# Antibody substitutions against Profilin-1B

The target was Profilin-1B from Acanthamoeba castellanii.

Target sequence: SWQTYVDTNLVGTGAVTQAAILGLDGNTWATSAGFAVTPAQGTTLAGAFNNADAIRAGGFDLAGVHYVTLRADDRSIYGKKGAAGVITVKTSKAILVGVYNEKIQPGTAANVVEKLADYLIGQGF

Starting antibody Fv, numbered sequentially along each chain: VH: QVQLVQSGAEVKKPGASVKVSCKAFGYTFTDDIIHWVRQAPGQGLEWVGWINPDNGKTNYAQKFQGRVTMTRDTSISTAYMELSRLRSDDTAVYYCARARAESMALDIWGQGTMVTVSS VL: DIQMTQSPSSVSASVGDRVTIACRASESIDNYLNWYQQRPGKAPQLLIYAASSLHSGVPSRFSGSGSGTDFTLTINSLQPEDFATYYCQQDYYSRGTFGGGTKLEIK

A model of the two together, with the target as the first chain:
Amino acid sequence: SWQTYVDTNLVGTGAVTQAAILGLDGNTWATSAGFAVTPAQGTTLAGAFNNADAIRAGGFDLAGVHYVTLRADDRSIYGKKGAAGVITVKTSKAILVGVYNEKIQPGTAANVVEKLADYLIGQGF
Amino acid sequence: QVQLVQSGAEVKKPGASVKVSCKAFGYTFTDDIIHWVRQAPGQGLEWVGWINPDNGKTNYAQKFQGRVTMTRDTSISTAYMELSRLRSDDTAVYYCARARAESMALDIWGQGTMVTVSS
Amino acid sequence: DIQMTQSPSSVSASVGDRVTIACRASESIDNYLNWYQQRPGKAPQLLIYAASSLHSGVPSRFSGSGSGTDFTLTINSLQPEDFATYYCQQDYYSRGTFGGGTKLEIK
């Protein structure tokens, strides 16, 4: 299930502290305890994969946190808040979201989220 | 109800081609991946490849590269597998099966199509 | 390609027995391992995905465990309908490969 990916392949690795999987319409399909991306936030994020100008200029909000955009292309959008941050990656089916705190190297979090995205893409999604 | 229905049994000579169809019912055909798996008599399951019906992308097992072509017609929710230059060891039941992104496992299987290759 | 080795190739057991079937991958596949049941003359049916998650409608007497390279399917308290052939499958890479199968026969 989508919740299995969140619980096992994202949060369960220890490389992210919170995680969610969104549909391409921005609605939440699965999320970790206490992590709530609003429909408006999900829609903004989903649109940014097609045109990232606004988030490059102004950053973006997820679950009550404002992030400065570090990277934005058609597949990956990374945000930072101090030493913490968020990794988001789009497949043809879904958007993967992983939040890391200051105790986690950003590259470690990125590797885990990108690895799950590679898996979905490699299976045709 | 969700199901995959395959075309009927085929008897072919070595060197010929066969095209097996797999029609989807009860779900949105373009949402999920169609896999093809074969089983020779008395043997185990062998993965042949998949097709994404939404965009037509395919991935084939190395053993079948150059001999298999997977296509689809989204207007009739049907996937196809064509295997060319048949040989006797291609004799098998060919199954189509659906994979959903949330599990990747093959949760719905067609009834199978027996393809017999004999001289 | 990743090679999947199942053992045993066959096992004889009685109704009520506990049976364990092993599956070994040639390299780590994390938890990307599925189990299927195939009754004679029928298409396979999904039992377990992601190593340990039961597919909808599968009886709780079936369980899966393992990660990395070593995986196990366990059937507690065998029922007459459980006599079938069981296959593991990795889906870690897009080229999903199956184990050779384990035939479970009534004693």

All structures and binding effects described here were predicted by computation, not measured in experiments.

## Trial 1: VL D91A

The substitution VL D91A, in CDR-L3, was predicted to leave binding about the same. Aspartate had hydrogen-bonded to target Y119 through its side chain and to target Q123 through its backbone. Alanine reached both through its backbone, suggesting that the carboxylate was dispensable. The starting sequence remained the working design.

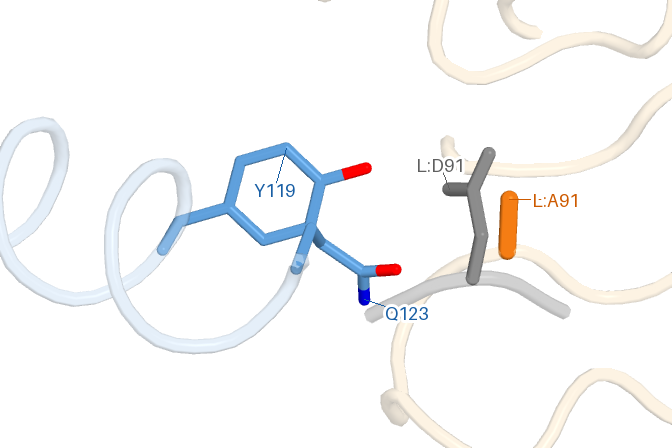
VL D91A with target Y119 and Q123, showing the old side chain in gray, the new one in orange and target residues in blue. Dashes in these pictures mark polar contacts in a single prediction; the text goes by what most predictions agree on, which may be fewer bonds.

## Trial 2: VL S94G

VL S94G, also in CDR-L3, made no appreciable difference to predicted binding and was not kept. Serine and glycine both only grazed target G122 and Q123, so removing the side chain probably cost little.

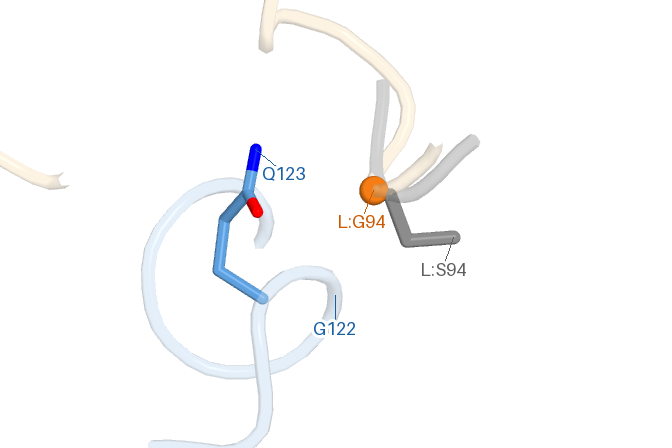
VL S94G with target G122 and Q123.

## Trial 3: VH I33Y

With VH I33Y in CDR-H1, the antibody was predicted to bind far worse. Isoleucine had rested against G124 and F125, the target's last residues. The tyrosine variant could not be placed reliably, so its contacts were unknown, although the ring may have been too large for the site. It was discarded.

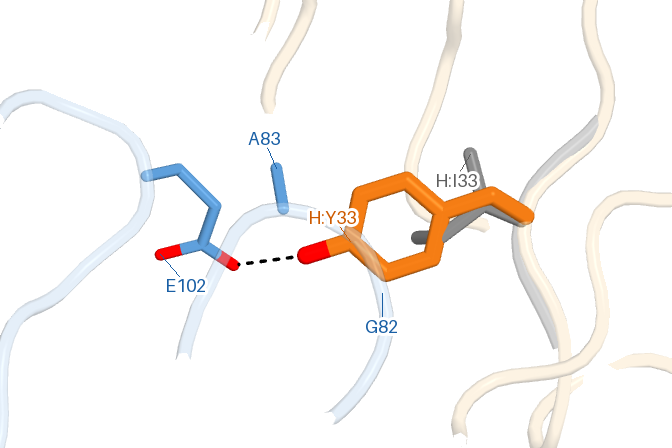
VH I33Y with target G82, A83 and E102, the old binder superimposed on the new pose.

## Trial 4: VH A101L

VH A101L, in CDR-H3, was expected to hurt binding greatly and was rejected. Alanine had nestled among target W2, K93 and F125 while its backbone hydrogen-bonded to target Y5. No dependable binding arrangement emerged for leucine, perhaps because a space suited to a methyl group could not take a branched chain.

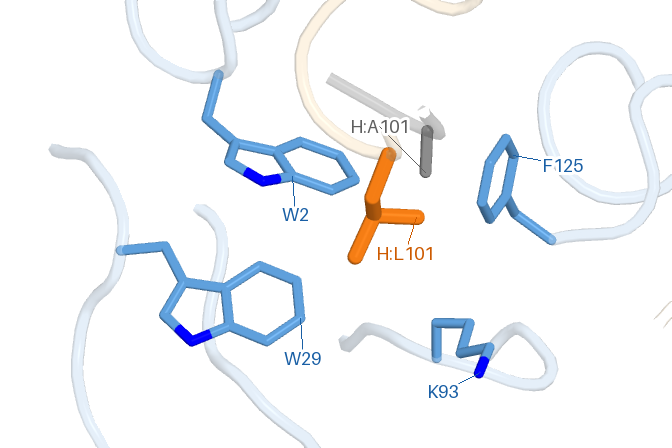
VH A101L with target W2, W29, K93 and F125.

## Trial 5: VH I33N

The CDR-H1 variant VH I33N was predicted to bind far more tightly. Isoleucine had offered only nonpolar contact with target G124 and F125. Asparagine still lay against F125 and added a hydrogen bond to the backbone of target Q123. Its compact amide probably satisfied a polar group that a hydrocarbon could not. VH N33 entered the working design.

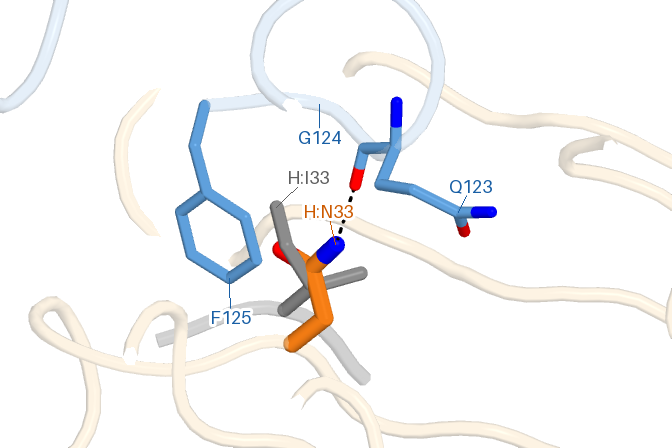
VH I33N with target Q123, G124 and F125.

## Trial 6: VL D91A

In this new background, VL D91A had essentially no predicted effect and was not adopted. A backbone hydrogen bond to target Y119 again replaced the side-chain one. Elsewhere, VL S94 gained a hydrogen bond to the backbone of target G122 while VL N31 lost its bond to target N9, changes that may have offset each other.

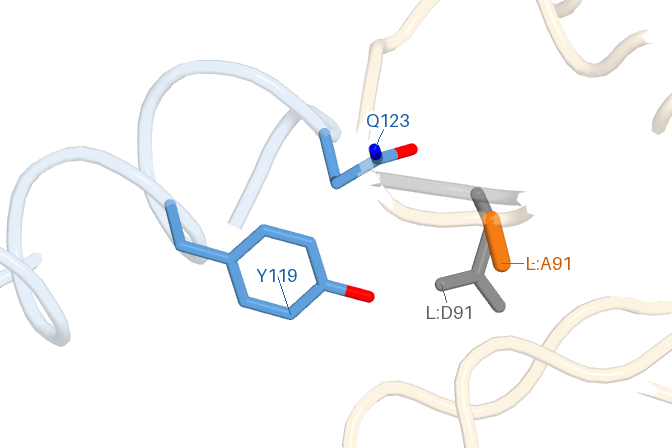
VL D91A with target Y119 and Q123.

## Trial 7: VL S94Y

VL S94Y was expected neither to help nor to hurt, and serine stayed. Despite its size, tyrosine merely brushed target G122 and Q123, as serine had. Together with the glycine result, this suggested a tolerant position at the rim of the interface.

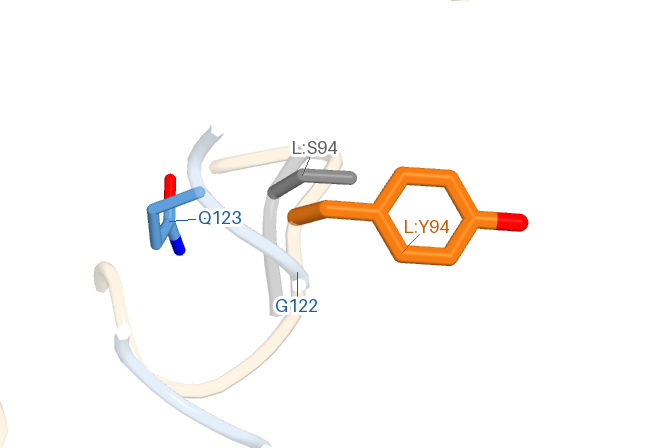
VL S94Y with target G122 and Q123.

## Trial 8: VH E102Y

After VH E102Y in CDR-H3, the antibody was predicted to bind far more weakly. Glutamate had lain against target S1 and W2, with a hydrogen bond joining its backbone to that of S1. The tyrosine complex was too uncertain to interpret, but a rigid ring might have disrupted this close fit to the target's N-terminus. Glutamate was retained.

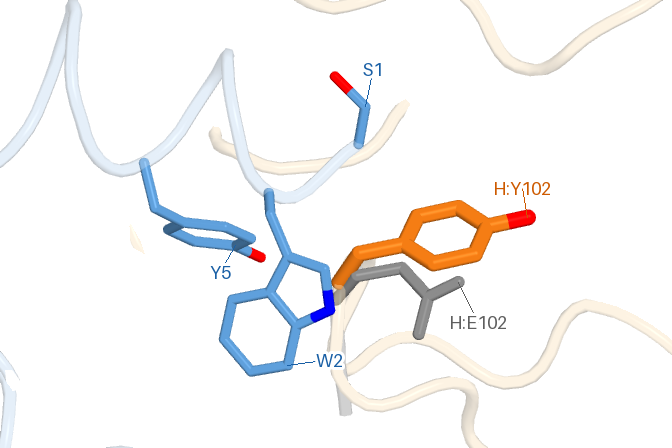
VH E102Y with target S1, W2 and Y5.

## Trial 9: VL Y93N

VL Y93N, in CDR-L3, was expected to help and was carried forward. Tyrosine had made a backbone hydrogen bond to target Q123, whereas asparagine had no persistent contact with the target. The benefit may therefore have been indirect, with the smaller residue letting the interface settle differently. VH D31 gained a salt bridge to target K93 and VL S94 bonded to the backbone of target G122, although VH W50 lost contact with target G124.

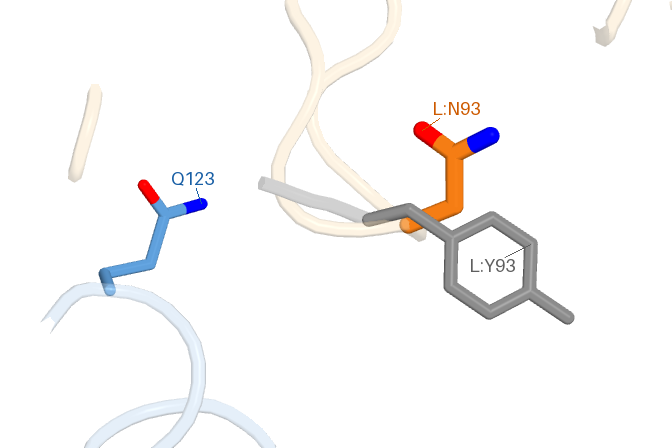
VL Y93N with target Q123.

## Trial 10: VL D91A

Combined with VL N93, the VL D91A variant was predicted to bind about as well as the working design and was set aside. Backbone hydrogen bonds to target Y119 and Q123 replaced the aspartate's bond to Y119. Among other shifts, VH W50 regained target G124 and VH D31 lost its salt bridge, with no evident net gain.

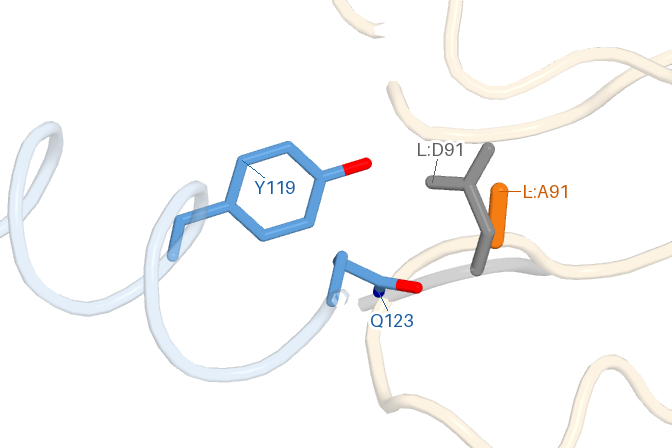
VL D91A with target Y119 and Q123.

## Trial 11: VL N93R

VL N93R was predicted to weaken binding, so asparagine stayed. Arginine restored the backbone hydrogen bond to target Q123, and other contacts appeared, but the salt bridge between VH D31 and target K93 disappeared. Both large residues tried here, tyrosine and arginine, came without that bridge, which may partly explain the preference for asparagine.

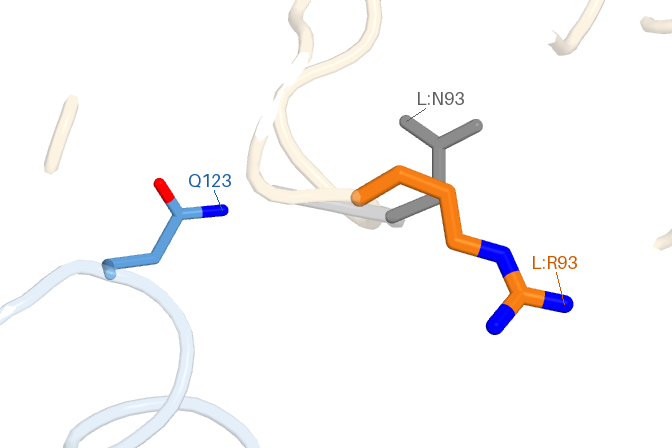
VL N93R with target Q123.

## Trial 12: VL D91S

Predicted binding held steady with VL D91S, and the working design was unchanged. Like alanine, serine gave up the side-chain bond to target Y119 and used its backbone to reach target Y119 and Q123. The main chain appeared able to do this position's work.

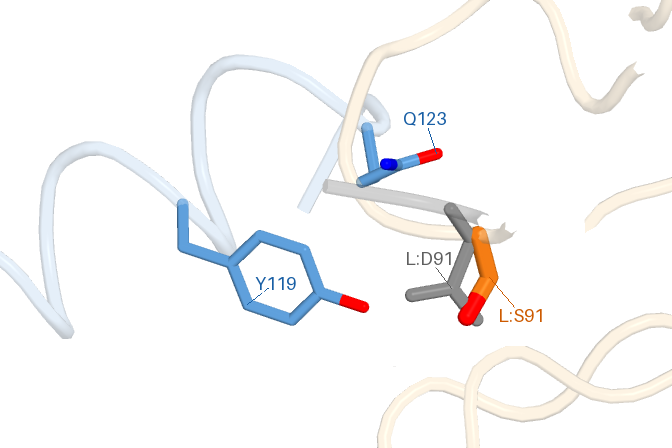
VL D91S with target Y119 and Q123.

## Trial 13: VH N33M

The VH N33M variant was predicted to bind worse and was dropped. Methionine leaned on target G124 and F125, much as isoleucine had, and forfeited the hydrogen bond to the backbone of target Q123. This supported the inference that the site rewarded a polar partner more than added hydrophobic surface.

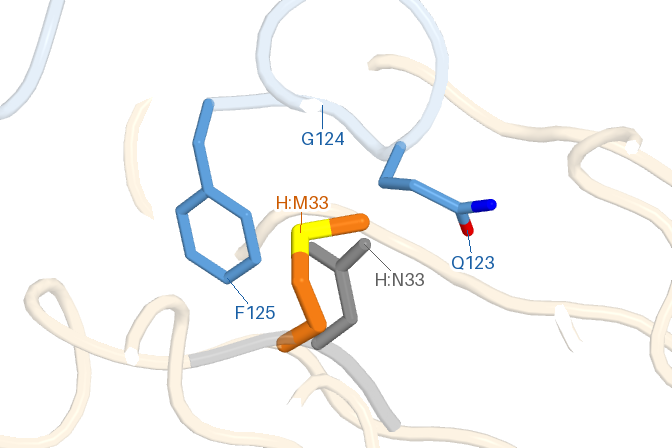
VH N33M with target Q123, G124 and F125.

## Trial 14: VH A101M

VH A101M was expected to hurt severely, and alanine remained. Its fit against target W2, K93 and F125 gave way to a complex that could not be modelled with confidence. Methionine is unbranched and more flexible than leucine, so size seemed a likelier obstacle than branching.

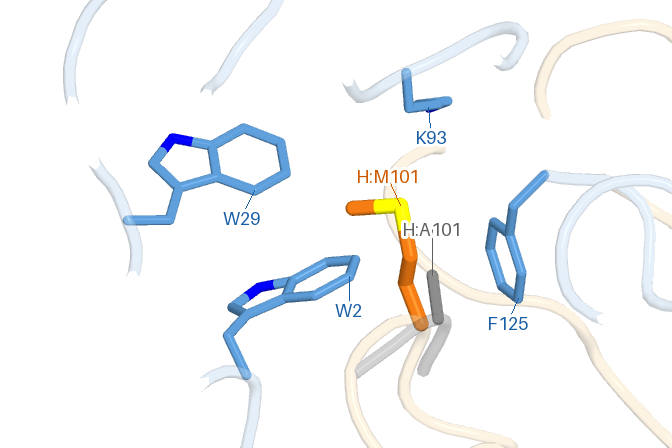
VH A101M with target W2, W29, K93 and F125.

## Trial 15: VH A101F

Far weaker binding was predicted for VH A101F, which was rejected. Aromatic rings often associate favorably, and alanine's neighbors included target W2 and F125. Yet phenylalanine yielded no trustworthy placement of the antibody, consistent with too little room for another ring.

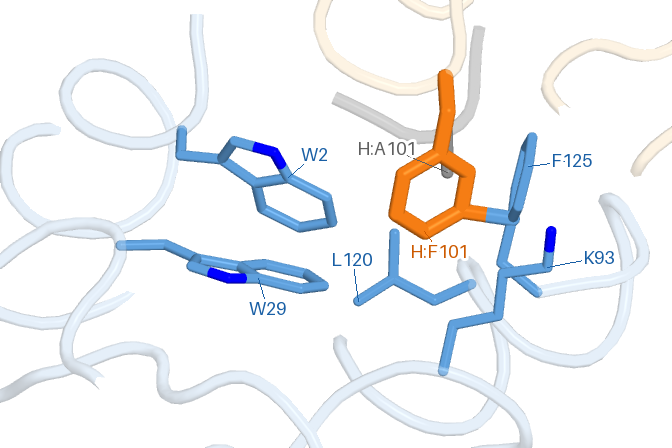
VH A101F with target W2, W29, K93, L120 and F125.

## Trial 16: VL G96H

With VL G96H in CDR-L3, the antibody was predicted to bind better. Glycine had made no lasting target contact, while histidine reached target Q123 with a side-chain hydrogen bond. Backbone bonds also formed from VL D91 to target Y119 and from VL N93 to target Q123, although VL S94 lost its bond to target G122. The imidazole probably helped by extending the polar network around Q123. VL H96 joined the working design.

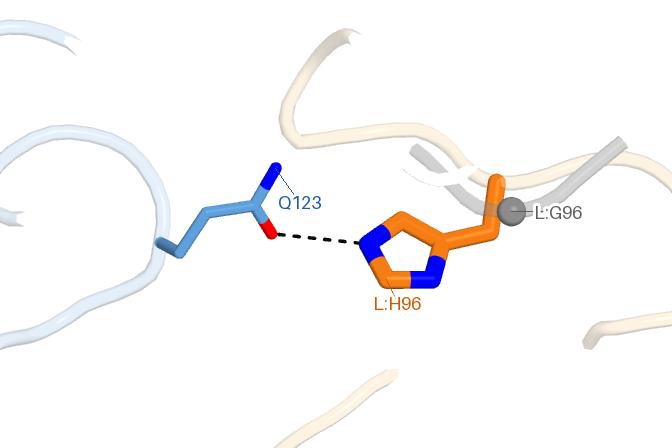
VL G96H with target Q123.

## Trial 17: VL D91A

Alongside VL H96, VL D91A was predicted to be neutral and was not taken up. Alanine preserved the backbone hydrogen bonds to target Y119 and Q123 and lost the side-chain bond to Y119. That bond may have done little more than repay the cost of stripping water from a carboxylate.

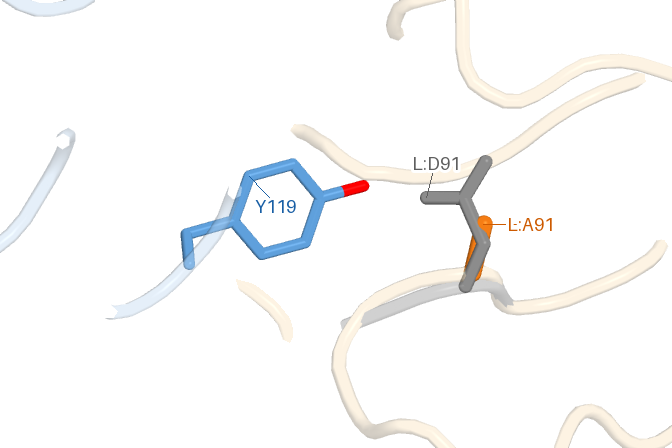
VL D91A with target Y119.

## Trial 18: VH A101M

Retested in the current working design, VH A101M was predicted to bind far worse and was discarded. This time the contacts could be read. Methionine kept alanine's contacts with target W2, Y5 and F125 and also touched target W29 and K93. However, hydrogen bonds were lost from VH D31 to target K93, VH E102 to target W2 and VL N31 to target N9, while VH T30 and D54 newly engaged K93. The longer side chain seemed to fit only by disturbing the surrounding interface.

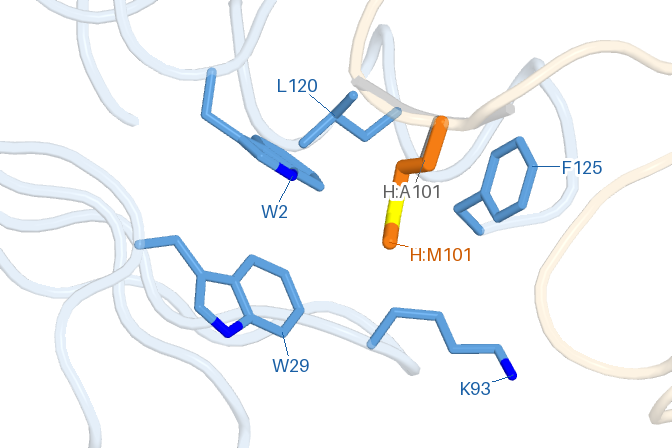
VH A101M with target W2, W29, K93, L120 and F125.

## Trial 19: VH N33Y

VH N33Y was expected to hurt greatly, and asparagine was kept. Asparagine had bonded to the backbone of target Q123 and touched target F125, whereas tyrosine again left the binding mode unresolved. Crowding at the target's C-terminus remained a plausible but unconfirmed cause.

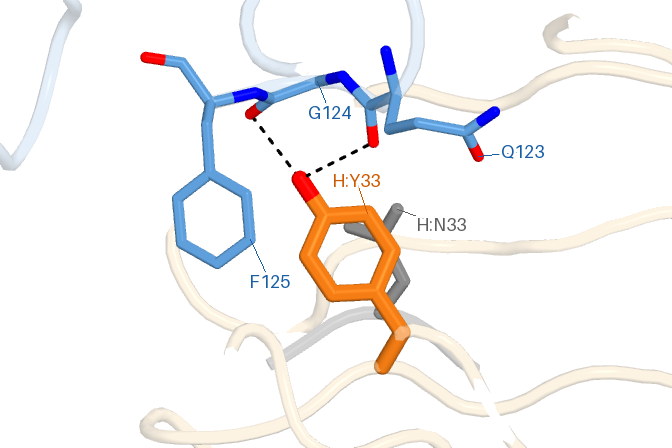
VH N33Y with target Q123, G124 and F125.

## The final design and the target's preferences

The best design carried VH I33N, VL Y93N and VL G96H. It was predicted to bind far better than the starting antibody, with a confidently modelled interface.

Final design: VH: QVQLVQSGAEVKKPGASVKVSCKAFGYTFTDDNIHWVRQAPGQGLEWVGWINPDNGKTNYAQKFQGRVTMTRDTSISTAYMELSRLRSDDTAVYYCARARAESMALDIWGQGTMVTVSS VL: DIQMTQSPSSVSASVGDRVTIACRASESIDNYLNWYQQRPGKAPQLLIYAASSLHSGVPSRFSGSGSGTDFTLTINSLQPEDFATYYCQQDYNSRHTFGGGTKLEIK

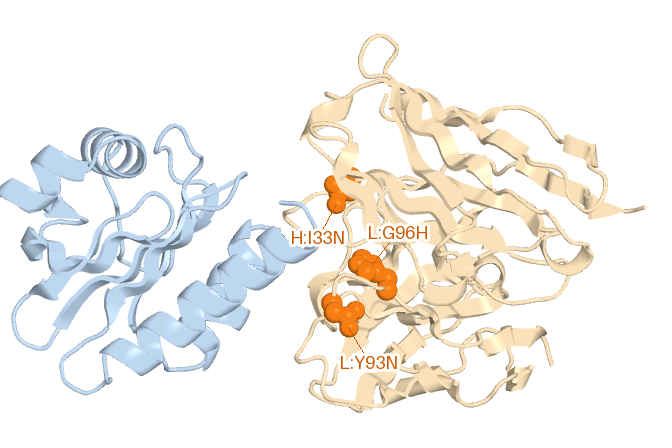
The final complex, with the target in pale blue, the binder in pale orange and side chains that differ from the start as orange spheres.

At the target's C-terminus, the predictions favored polar side chains placed to form hydrogen bonds: asparagine at VH 33 for the backbone of target Q123, and histidine at VL 96 for the same residue. Nearby, VL 93 did better with compact asparagine than with tyrosine or arginine. Where target W2 and F125 met, the predictions favored a small alanine at VH 101, followed by glutamate at VH 102 against target S1 and W2.

Other modelled contacts were never tested by substitution. VH M104 supplied a hydrophobic surface for target Y119, L120, Q123 and F125, and VH W50 and N52 engaged target G124. VL Y32 bridged target N9 and Y119, while the acidic VH D31 and VL D30 paired with target K93 and K115, respectively.

VL 91 and VL 94 tolerated the replacements tried but offered no gain. The predictions argued against hydrophobic or aromatic residues at VH 33, bulky side chains at VH 101 and tyrosine at VH 102. Overall, they favored a close fit and well-placed hydrogen bonds over added bulk.